Client: The target's only tryptophan sits on a helix in the binding site, one turn from a tyrosine. The target is a DUF3077 domain-containing protein: MNNTSPPQLSNLKTVGLTTFLYCSERPLFQVCPGLPIGDALAQASDLLSLAKAFAEDAAYSKDSDRHAWAAHYLTAMGKAVVDDVVQALAA

My starting design is a 90-residue minibinder: SAIERFGDAIAVLAAEALKKGDSFSKLVVRVFKTLLTVFGFNKEVIKEDKDTKKLLKKRLEKNIKEVKGSKSEAAKAIAEELEEMLKKLQ

Co-folded model of the target and the binder:
Amino acid sequence: MNNTSPPQLSNLKTVGLTTFLYCSERPLFQVCPGLPIGDALAQASDLLSLAKAFAEDAAYSKDSDRHAWAAHYLTAMGKAVVDDVVQALAA
Amino acid sequence: SAIERFGDAIAVLAAEALKKGDSFSKLVVRVFKTLLTVFGFNKEVIKEDKDTKKLLKKRLEKNIKEVKGSKSEAAKAIAEELEEMLKKLQ
């Protein structure tokens, strides 16, 4: 698995290096450091739940572009959390 | 712009929460709380780019006004979260 003892999941925290929502090549938001990864992943699940709902609405509704953009940002937020947790696991 | 697109996404989330049932509304409110607890503003960008800060503040204020057009409990909850986000922006 790796060259060190596996850490307990309850001890892993978000790194806080992952960013999203770029304006002029500069990110407006970043993942907060020090959040237990279990809590962070639960929030990513909620974000992705909503992303699925808006993606489905975009497939079946007249206002498809606005719903697709909502799904896009929800996915970007969920991805940012997952990426930060991956960094925490790789540390 | 990215700020206007983000603001439009907030507006769509709020509008759907106001149209759909209570469990969906609560999920949307929880997602707004996630934006405040899991994510933070990039302080370097906010401090150094006063124009971006102004635009973000103005867009959030517009979102809050639109949500407050409804008197539902979901609208109140969403407005409270957006107002908290505005406070964190300064």

How do the two fit together?

Consultant: Every structure and outcome here is predicted, and none is measured. The binder's first two helices cover a largely hydrophobic helical face of the target, with the binder's Arg5 against that Trp69 and Tyr73. A short binder strand pairs with the target's strand around Gln30. Each variant is compared with the parent sequence, the best design so far. Mutations are always in the binder, and the residues they touch are the target's.

Client: What about Arg5 to Phe, Phe6 to Met and Asn42 to Leu together? Arg5 rests on Trp69 and Tyr73, Phe6 on Leu21 and Phe29, and Asn42 hydrogen-bonds to the backbone of Pro27 and Leu28.

Consultant: That scores far below the parent sequence. No reliable binding arrangement emerges, so there are no new contacts to read, and the three mutations can't be separated.

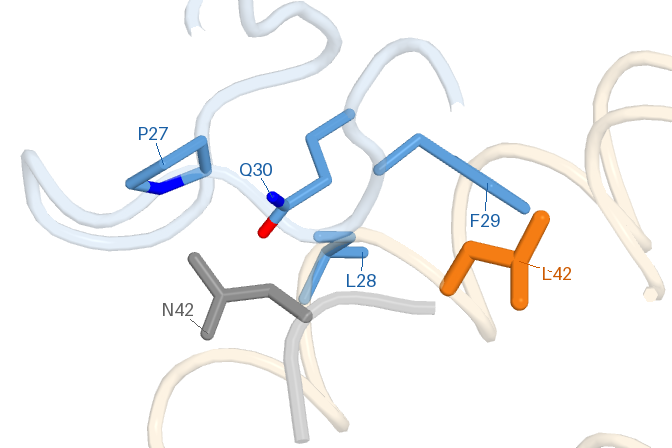
Asn42 to Leu, overlaid on the parent's pose near target Pro27 and Leu28, with the old side chain gray, the new orange and the target blue. These views use one predicted model apiece and draw its polar contacts as dashes; the description keeps to bonds found in a majority of the models.

Client: Phe39 to Leu? This strand residue nestles among the target's Phe20, Val31, Met77 and Val81.

Consultant: The two score about level. Leucine misses Val81 but keeps the other three, so a smaller hydrophobic side chain seems adequate.

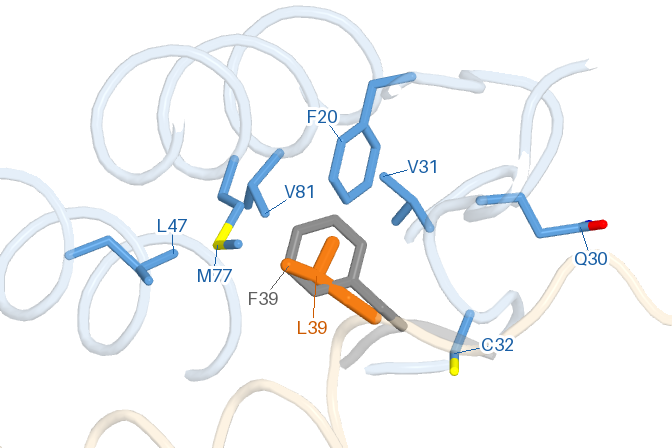
Phe39 to Leu among target Phe20, Val31, Met77 and Val81.

Client: Glu48 to Val, where the glutamate forms a salt bridge with the target's Arg26?

Consultant: It makes no real difference. Valine only grazes Arg26, which suggests the bridge contributes little.

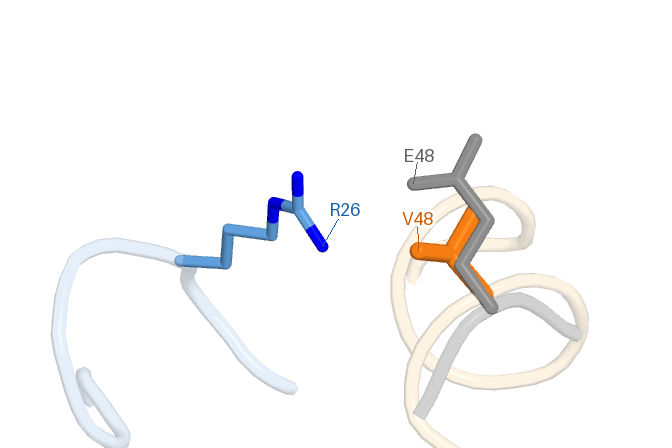
Glu48 to Val beside target Arg26.

Client: And Asn42 to Ile alone, in the loop that bonds to target Pro27 and Leu28?

Consultant: Far below the parent, again with no dependable placement. Isoleucine has no side-chain amide to offer Pro27's backbone, so asparagine probably secures the end of the paired strand. That could also account for the Leu42 variant.

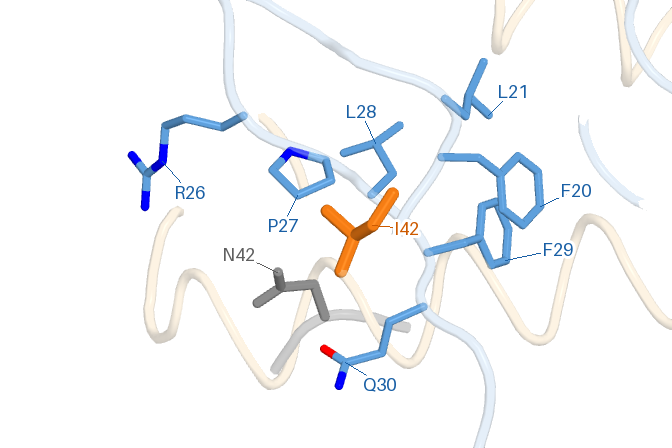
Asn42 to Ile, overlaid on the parent's pose near target Pro27, Leu28 and Phe29.

Client: Take Lys20 to Glu, Leu35 to Lys and Phe39 to Ile. Lys20 pairs with target Asp57, while Leu35 and Phe39 both touch Met77.

Consultant: This variant scores below the parent. Glu20 and Lys35 make no lasting contact, and Ile39 reaches only Phe20 and Phe29. Losing the salt bridge or the packing on Met77 could each be responsible.

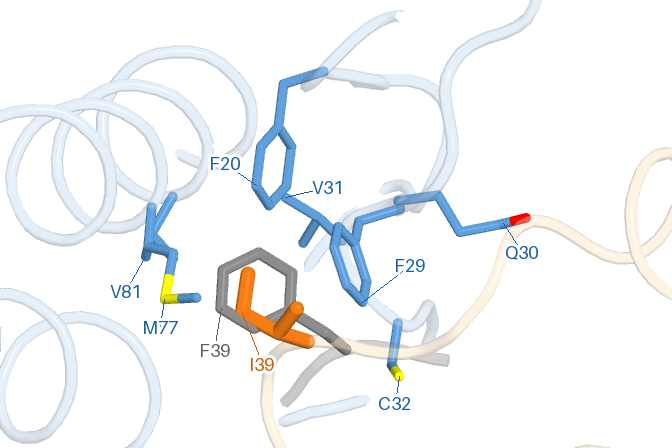
Phe39 to Ile near target Phe20, Phe29 and Met77.

Client: Phe41 to Trp? It lies on the binder's strand, against target Phe29.

Consultant: The result is about even. Tryptophan still covers Phe29, and its larger ring apparently fits without adding much.

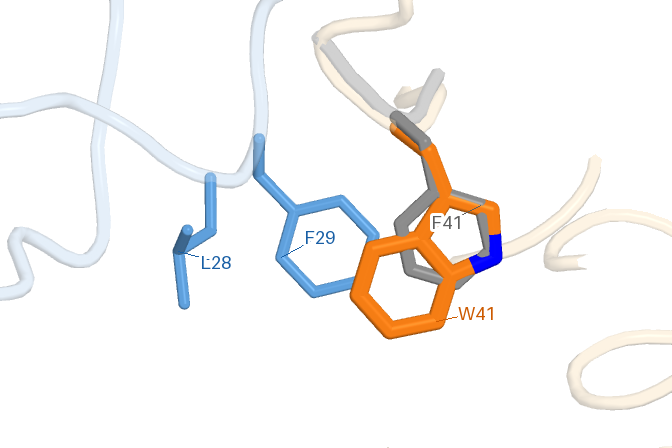
Phe41 to Trp beside target Leu28 and Phe29.

Client: Ala9 to Lys, where the first helix meets the target's Ala70?

Consultant: It scores far below the parent. Lysine lies against Tyr73 instead, while the binder's Arg5 loses Trp69 and its Val12 loses His67. A long, charged side chain probably disturbs a close fit between helices.

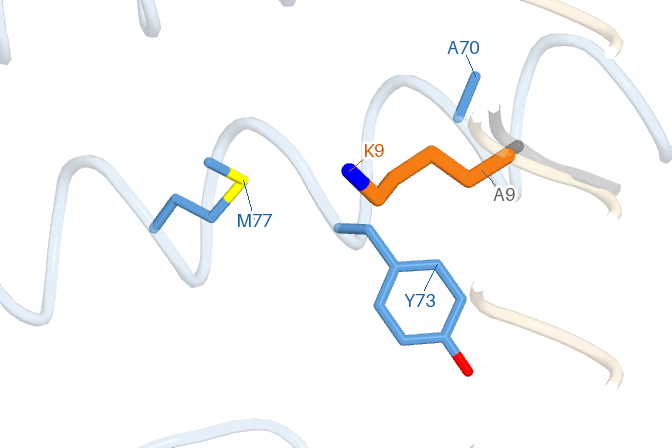
Ala9 to Lys near target Ala70 and Tyr73.

Client: Back at the contact with target Phe29, what about Phe41 to Ile?

Consultant: That scores above the parent and is carried forward. Isoleucine keeps Phe29, which the binder's Leu35 and Phe39 now also reach, and binder Ala2 gains a backbone hydrogen bond to Tyr73. A compact, branched side chain suits a strand and may let its neighbors settle closer.

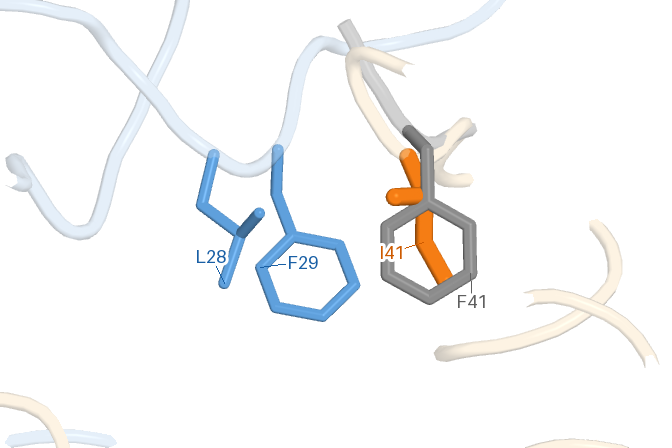
Phe41 to Ile beside target Leu28 and Phe29.

Client: Arg5 to Gln, Leu27 to Val and Glu44 to Tyr? Arg5 covers Trp69 and Tyr73, Leu27 touches Asp46 and Leu50, and Glu44 brushes Arg26.

Consultant: The combination falls far below the parent. Gln5 hydrogen-bonds to Tyr73 but leaves Trp69, Val27 keeps both partners, and Tyr44 leans on Arg26. Binder Ala2 and Phe6 lose Tyr73, so the first helix may be less well seated, though no single mutation can be blamed.

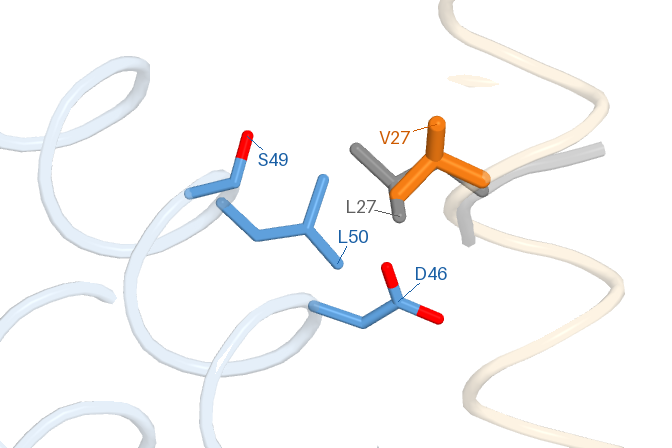
Leu27 to Val near target Asp46, Ser49 and Leu50.

Client: Suppose Arg5 to Gln comes with Val38 to Glu and Glu44 to Ala. Val38 touches the target's Leu35 and Gln43 and bonds to Cys32, backbone to backbone.

Consultant: This also scores far below. Gln5 touches both aromatic rings, Glu38 keeps valine's contacts, and Ala44 has no regular partner, so the new contacts explain little. Gln5 is a suspect, being common to both variants, but so is a charge beside the target's Leu35.

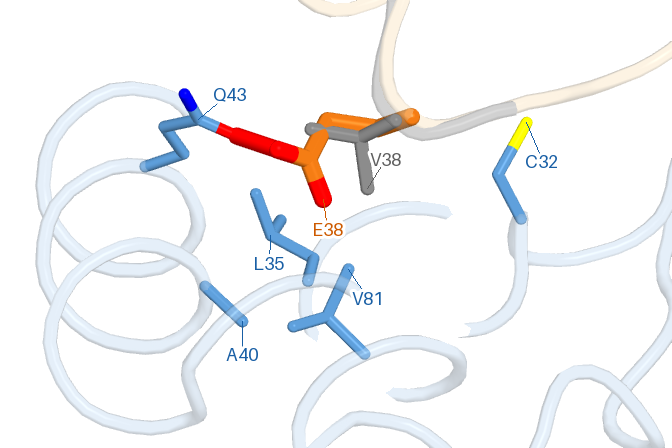
Val38 to Glu near target Cys32, Leu35 and Gln43.

Client: Val12 to Thr? The valine sits against the target's Phe54, Arg66 and His67.

Consultant: It comes out above the parent and becomes the new parent sequence. Threonine gives up His67, keeps the other two and hydrogen-bonds to Arg66. A valine-like shape with a hydroxyl plausibly suits this partly polar spot.

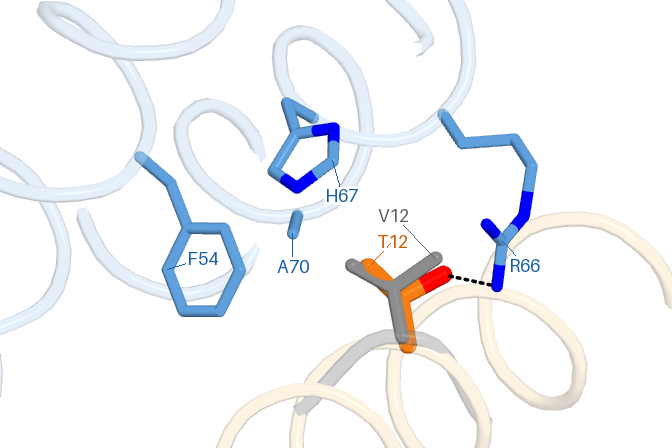
Val12 to Thr near target Phe54, Arg66 and His67.

Client: Val31 to Ala, in the second helix, facing target Asp46, Leu47 and Leu50?

Consultant: The score hardly moves. Alanine only skims the nearby hydrophobic residues, so the surrounding packing presumably suffices. Val31 stays.

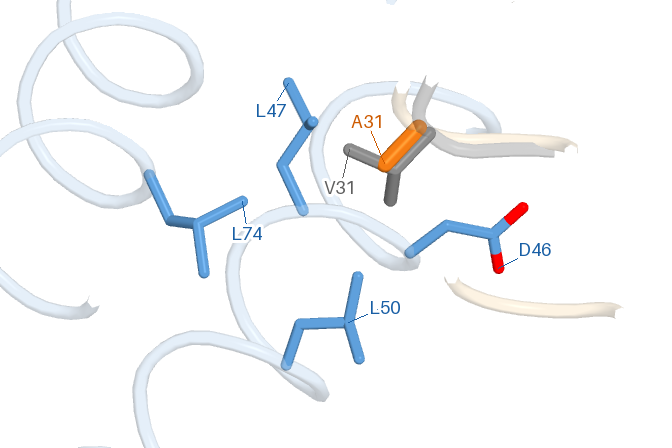
Val31 to Ala near target Asp46, Leu47 and Leu50.

Client: Phe6 to His, Ile41 to Glu and Leu56 to Tyr? Phe6 now touches Phe20, Leu21, Phe29 and Tyr73, Ile41 covers Leu28 and Phe29, and Leu56 just reaches Leu28.

Consultant: Together they score far below the parent. His6 hydrogen-bonds to Tyr73 but loses both phenylalanines, Glu41 loses Leu28, and Tyr56 meets Phe29. Putting two polar groups on a hydrophobic patch is a likely cost, though neither is isolated.

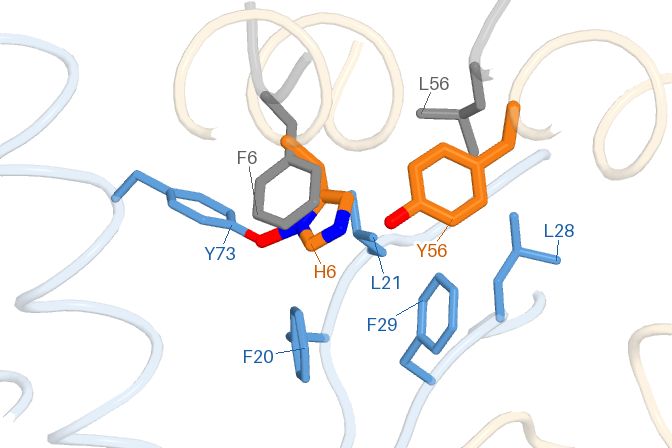
Phe6 to His and Leu56 to Tyr around target Leu21, Phe29 and Tyr73.

Client: Glu16 to Arg, Val31 to Leu and Gly40 to Ile? Glu16 touches Phe54 and hydrogen-bonds to His67, close to the like-charged Asp57. Val31 faces Asp46, Leu47 and Leu50, and Gly40 pairs with Gln30's backbone.

Consultant: The variant lands far below the parent. Arg16 forms a salt bridge with Asp57 but loses His67, and binder Lys20 loses its own bridge to Asp57. Leu31 reaches Leu74, and Ile40 adds packing on Gln30 and Cys32. One bridge may simply displace another, and the two bulkier hydrophobic residues could also crowd the fit.

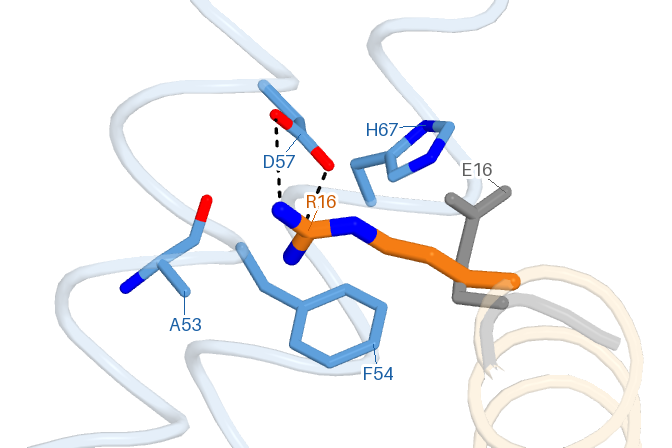
Glu16 to Arg near target Phe54, Asp57 and His67.

Client: Ala9 to Tyr, opposite the target's Ala70?

Consultant: Far below the parent. Tyrosine touches Ala70, Tyr73, Leu74 and Met77, but binder Ala2, Ile3 and Phe6 each lose a contact. As with lysine, bulk here seems to unseat the helix.

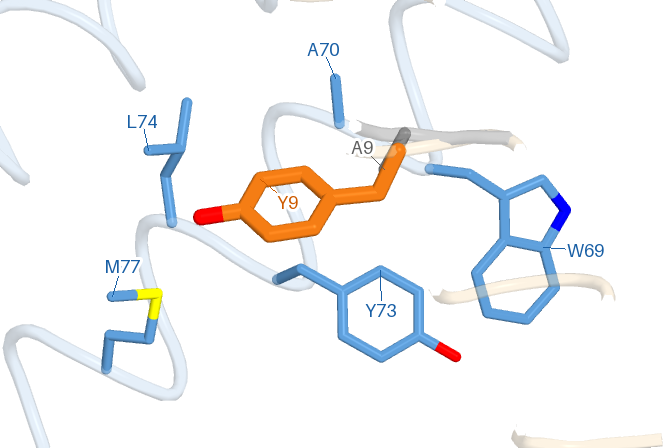
Ala9 to Tyr near target Ala70, Tyr73, Leu74 and Met77.

Client: Phe39 to Tyr, in the pocket of target Phe20, Val31, Met77 and Val81?

Consultant: That one scores below the parent. Tyrosine keeps those partners, adds Leu47 and hydrogen-bonds to Met77's backbone, yet the start of the binder's first helix loses contacts. Since leucine is tolerated, the pocket may simply dislike the extra length and polarity of a hydroxyl.

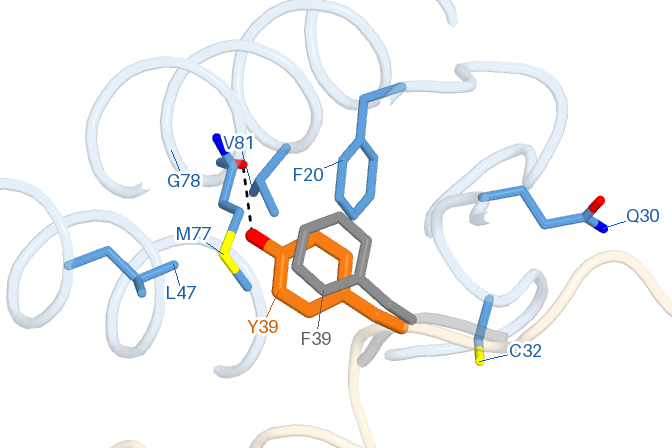
Phe39 to Tyr among target Phe20, Leu47, Met77 and Val81.

Client: Leu13 to Met, Thr34 to Ile and Gly40 to Asn? Leu13 touches Leu50, Phe54, Ala70 and Leu74. Thr34 touches Leu47 and hydrogen-bonds to Gln43, and Gly40 pairs with Gln30.

Consultant: These score above the parent, and all three are kept. Met13 holds its partners except Leu50, Ile34 packs against Gln43 and Leu47 without the hydrogen bond, and Asn40 keeps the pairing while adding Cys32. Better hydrophobic fit may be the reason, but the credit can't be divided.

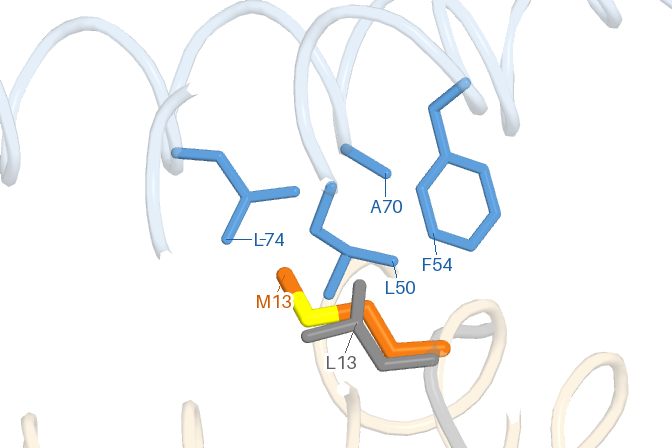
Leu13 to Met near target Leu50, Phe54, Ala70 and Leu74.

Client: Ser25 to Ala, Leu27 to Gln and Asn40 to Gly? Ser25 has no consistent partner, Leu27 touches Asp46, Ser49 and Leu50, and Asn40 meets Gln30 and Cys32.

Consultant: They score on a par with the parent, which stands. Ala25 stays clear of the target, Gln27 makes only glancing contact, and Gly40 retains the backbone bond. That hints that Asn40's side chain matters little, unless the mutations offset one another.

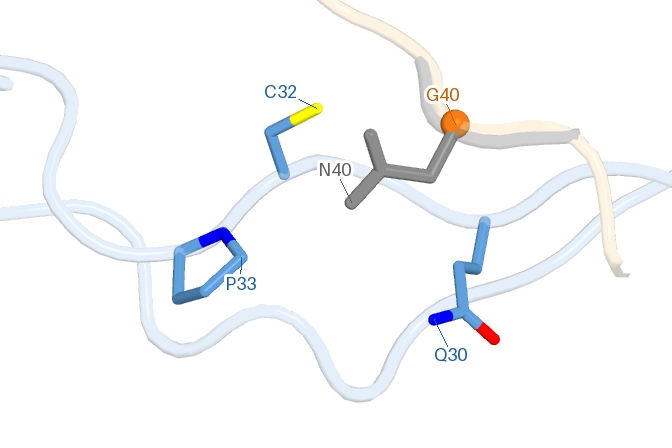
Asn40 to Gly near target Gln30 and Cys32.

Client: Which design is best overall?

Consultant: The one carrying Val12 to Thr, Leu13 to Met, Thr34 to Ile, Gly40 to Asn and Phe41 to Ile. It scores far above the start, with a confidently predicted interface: SAIERFGDAIATMAAEALKKGDSFSKLVVRVFKILLTVFNINKEVIKEDKDTKKLLKKRLEKNIKEVKGSKSEAAKAIAEELEEMLKKLQ

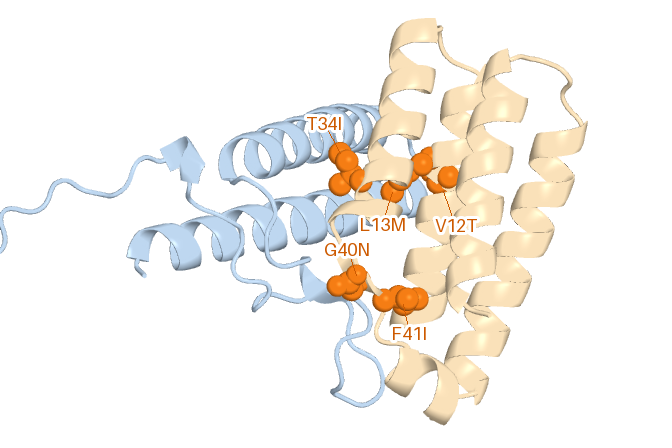
The final complex, with the target pale blue, the binder pale orange and the mutated side chains as orange spheres.

Client: So what does this target want from a binder?

Consultant: The predictions favor a close-fitting first helix and a paired strand. On the helix, that means tiny Ala9 opposite target Ala70, Thr12 bonding to Arg66, and hydrophobic Met13 against Phe54 and Leu74. Arg5, Phe6, Glu16 and Lys20 look worth keeping, though they change only in combinations.

Along the strand, the predictions favor phenylalanine or leucine at binder position 39, isoleucine at 41 against target Phe29, and Asn42 bonding to Pro27's backbone. Hydrophobic residues at 34, 35 and 38 complete the modelled packing, while 48 tolerates valine and 31 alanine.

They disfavor bulk at 9, a hydroxyl at 39, a hydrophobic replacement for Asn42 and, less certainly, charges on the hydrophobic patches. Extra contacts at one position are no gain if the neighbors lose theirs.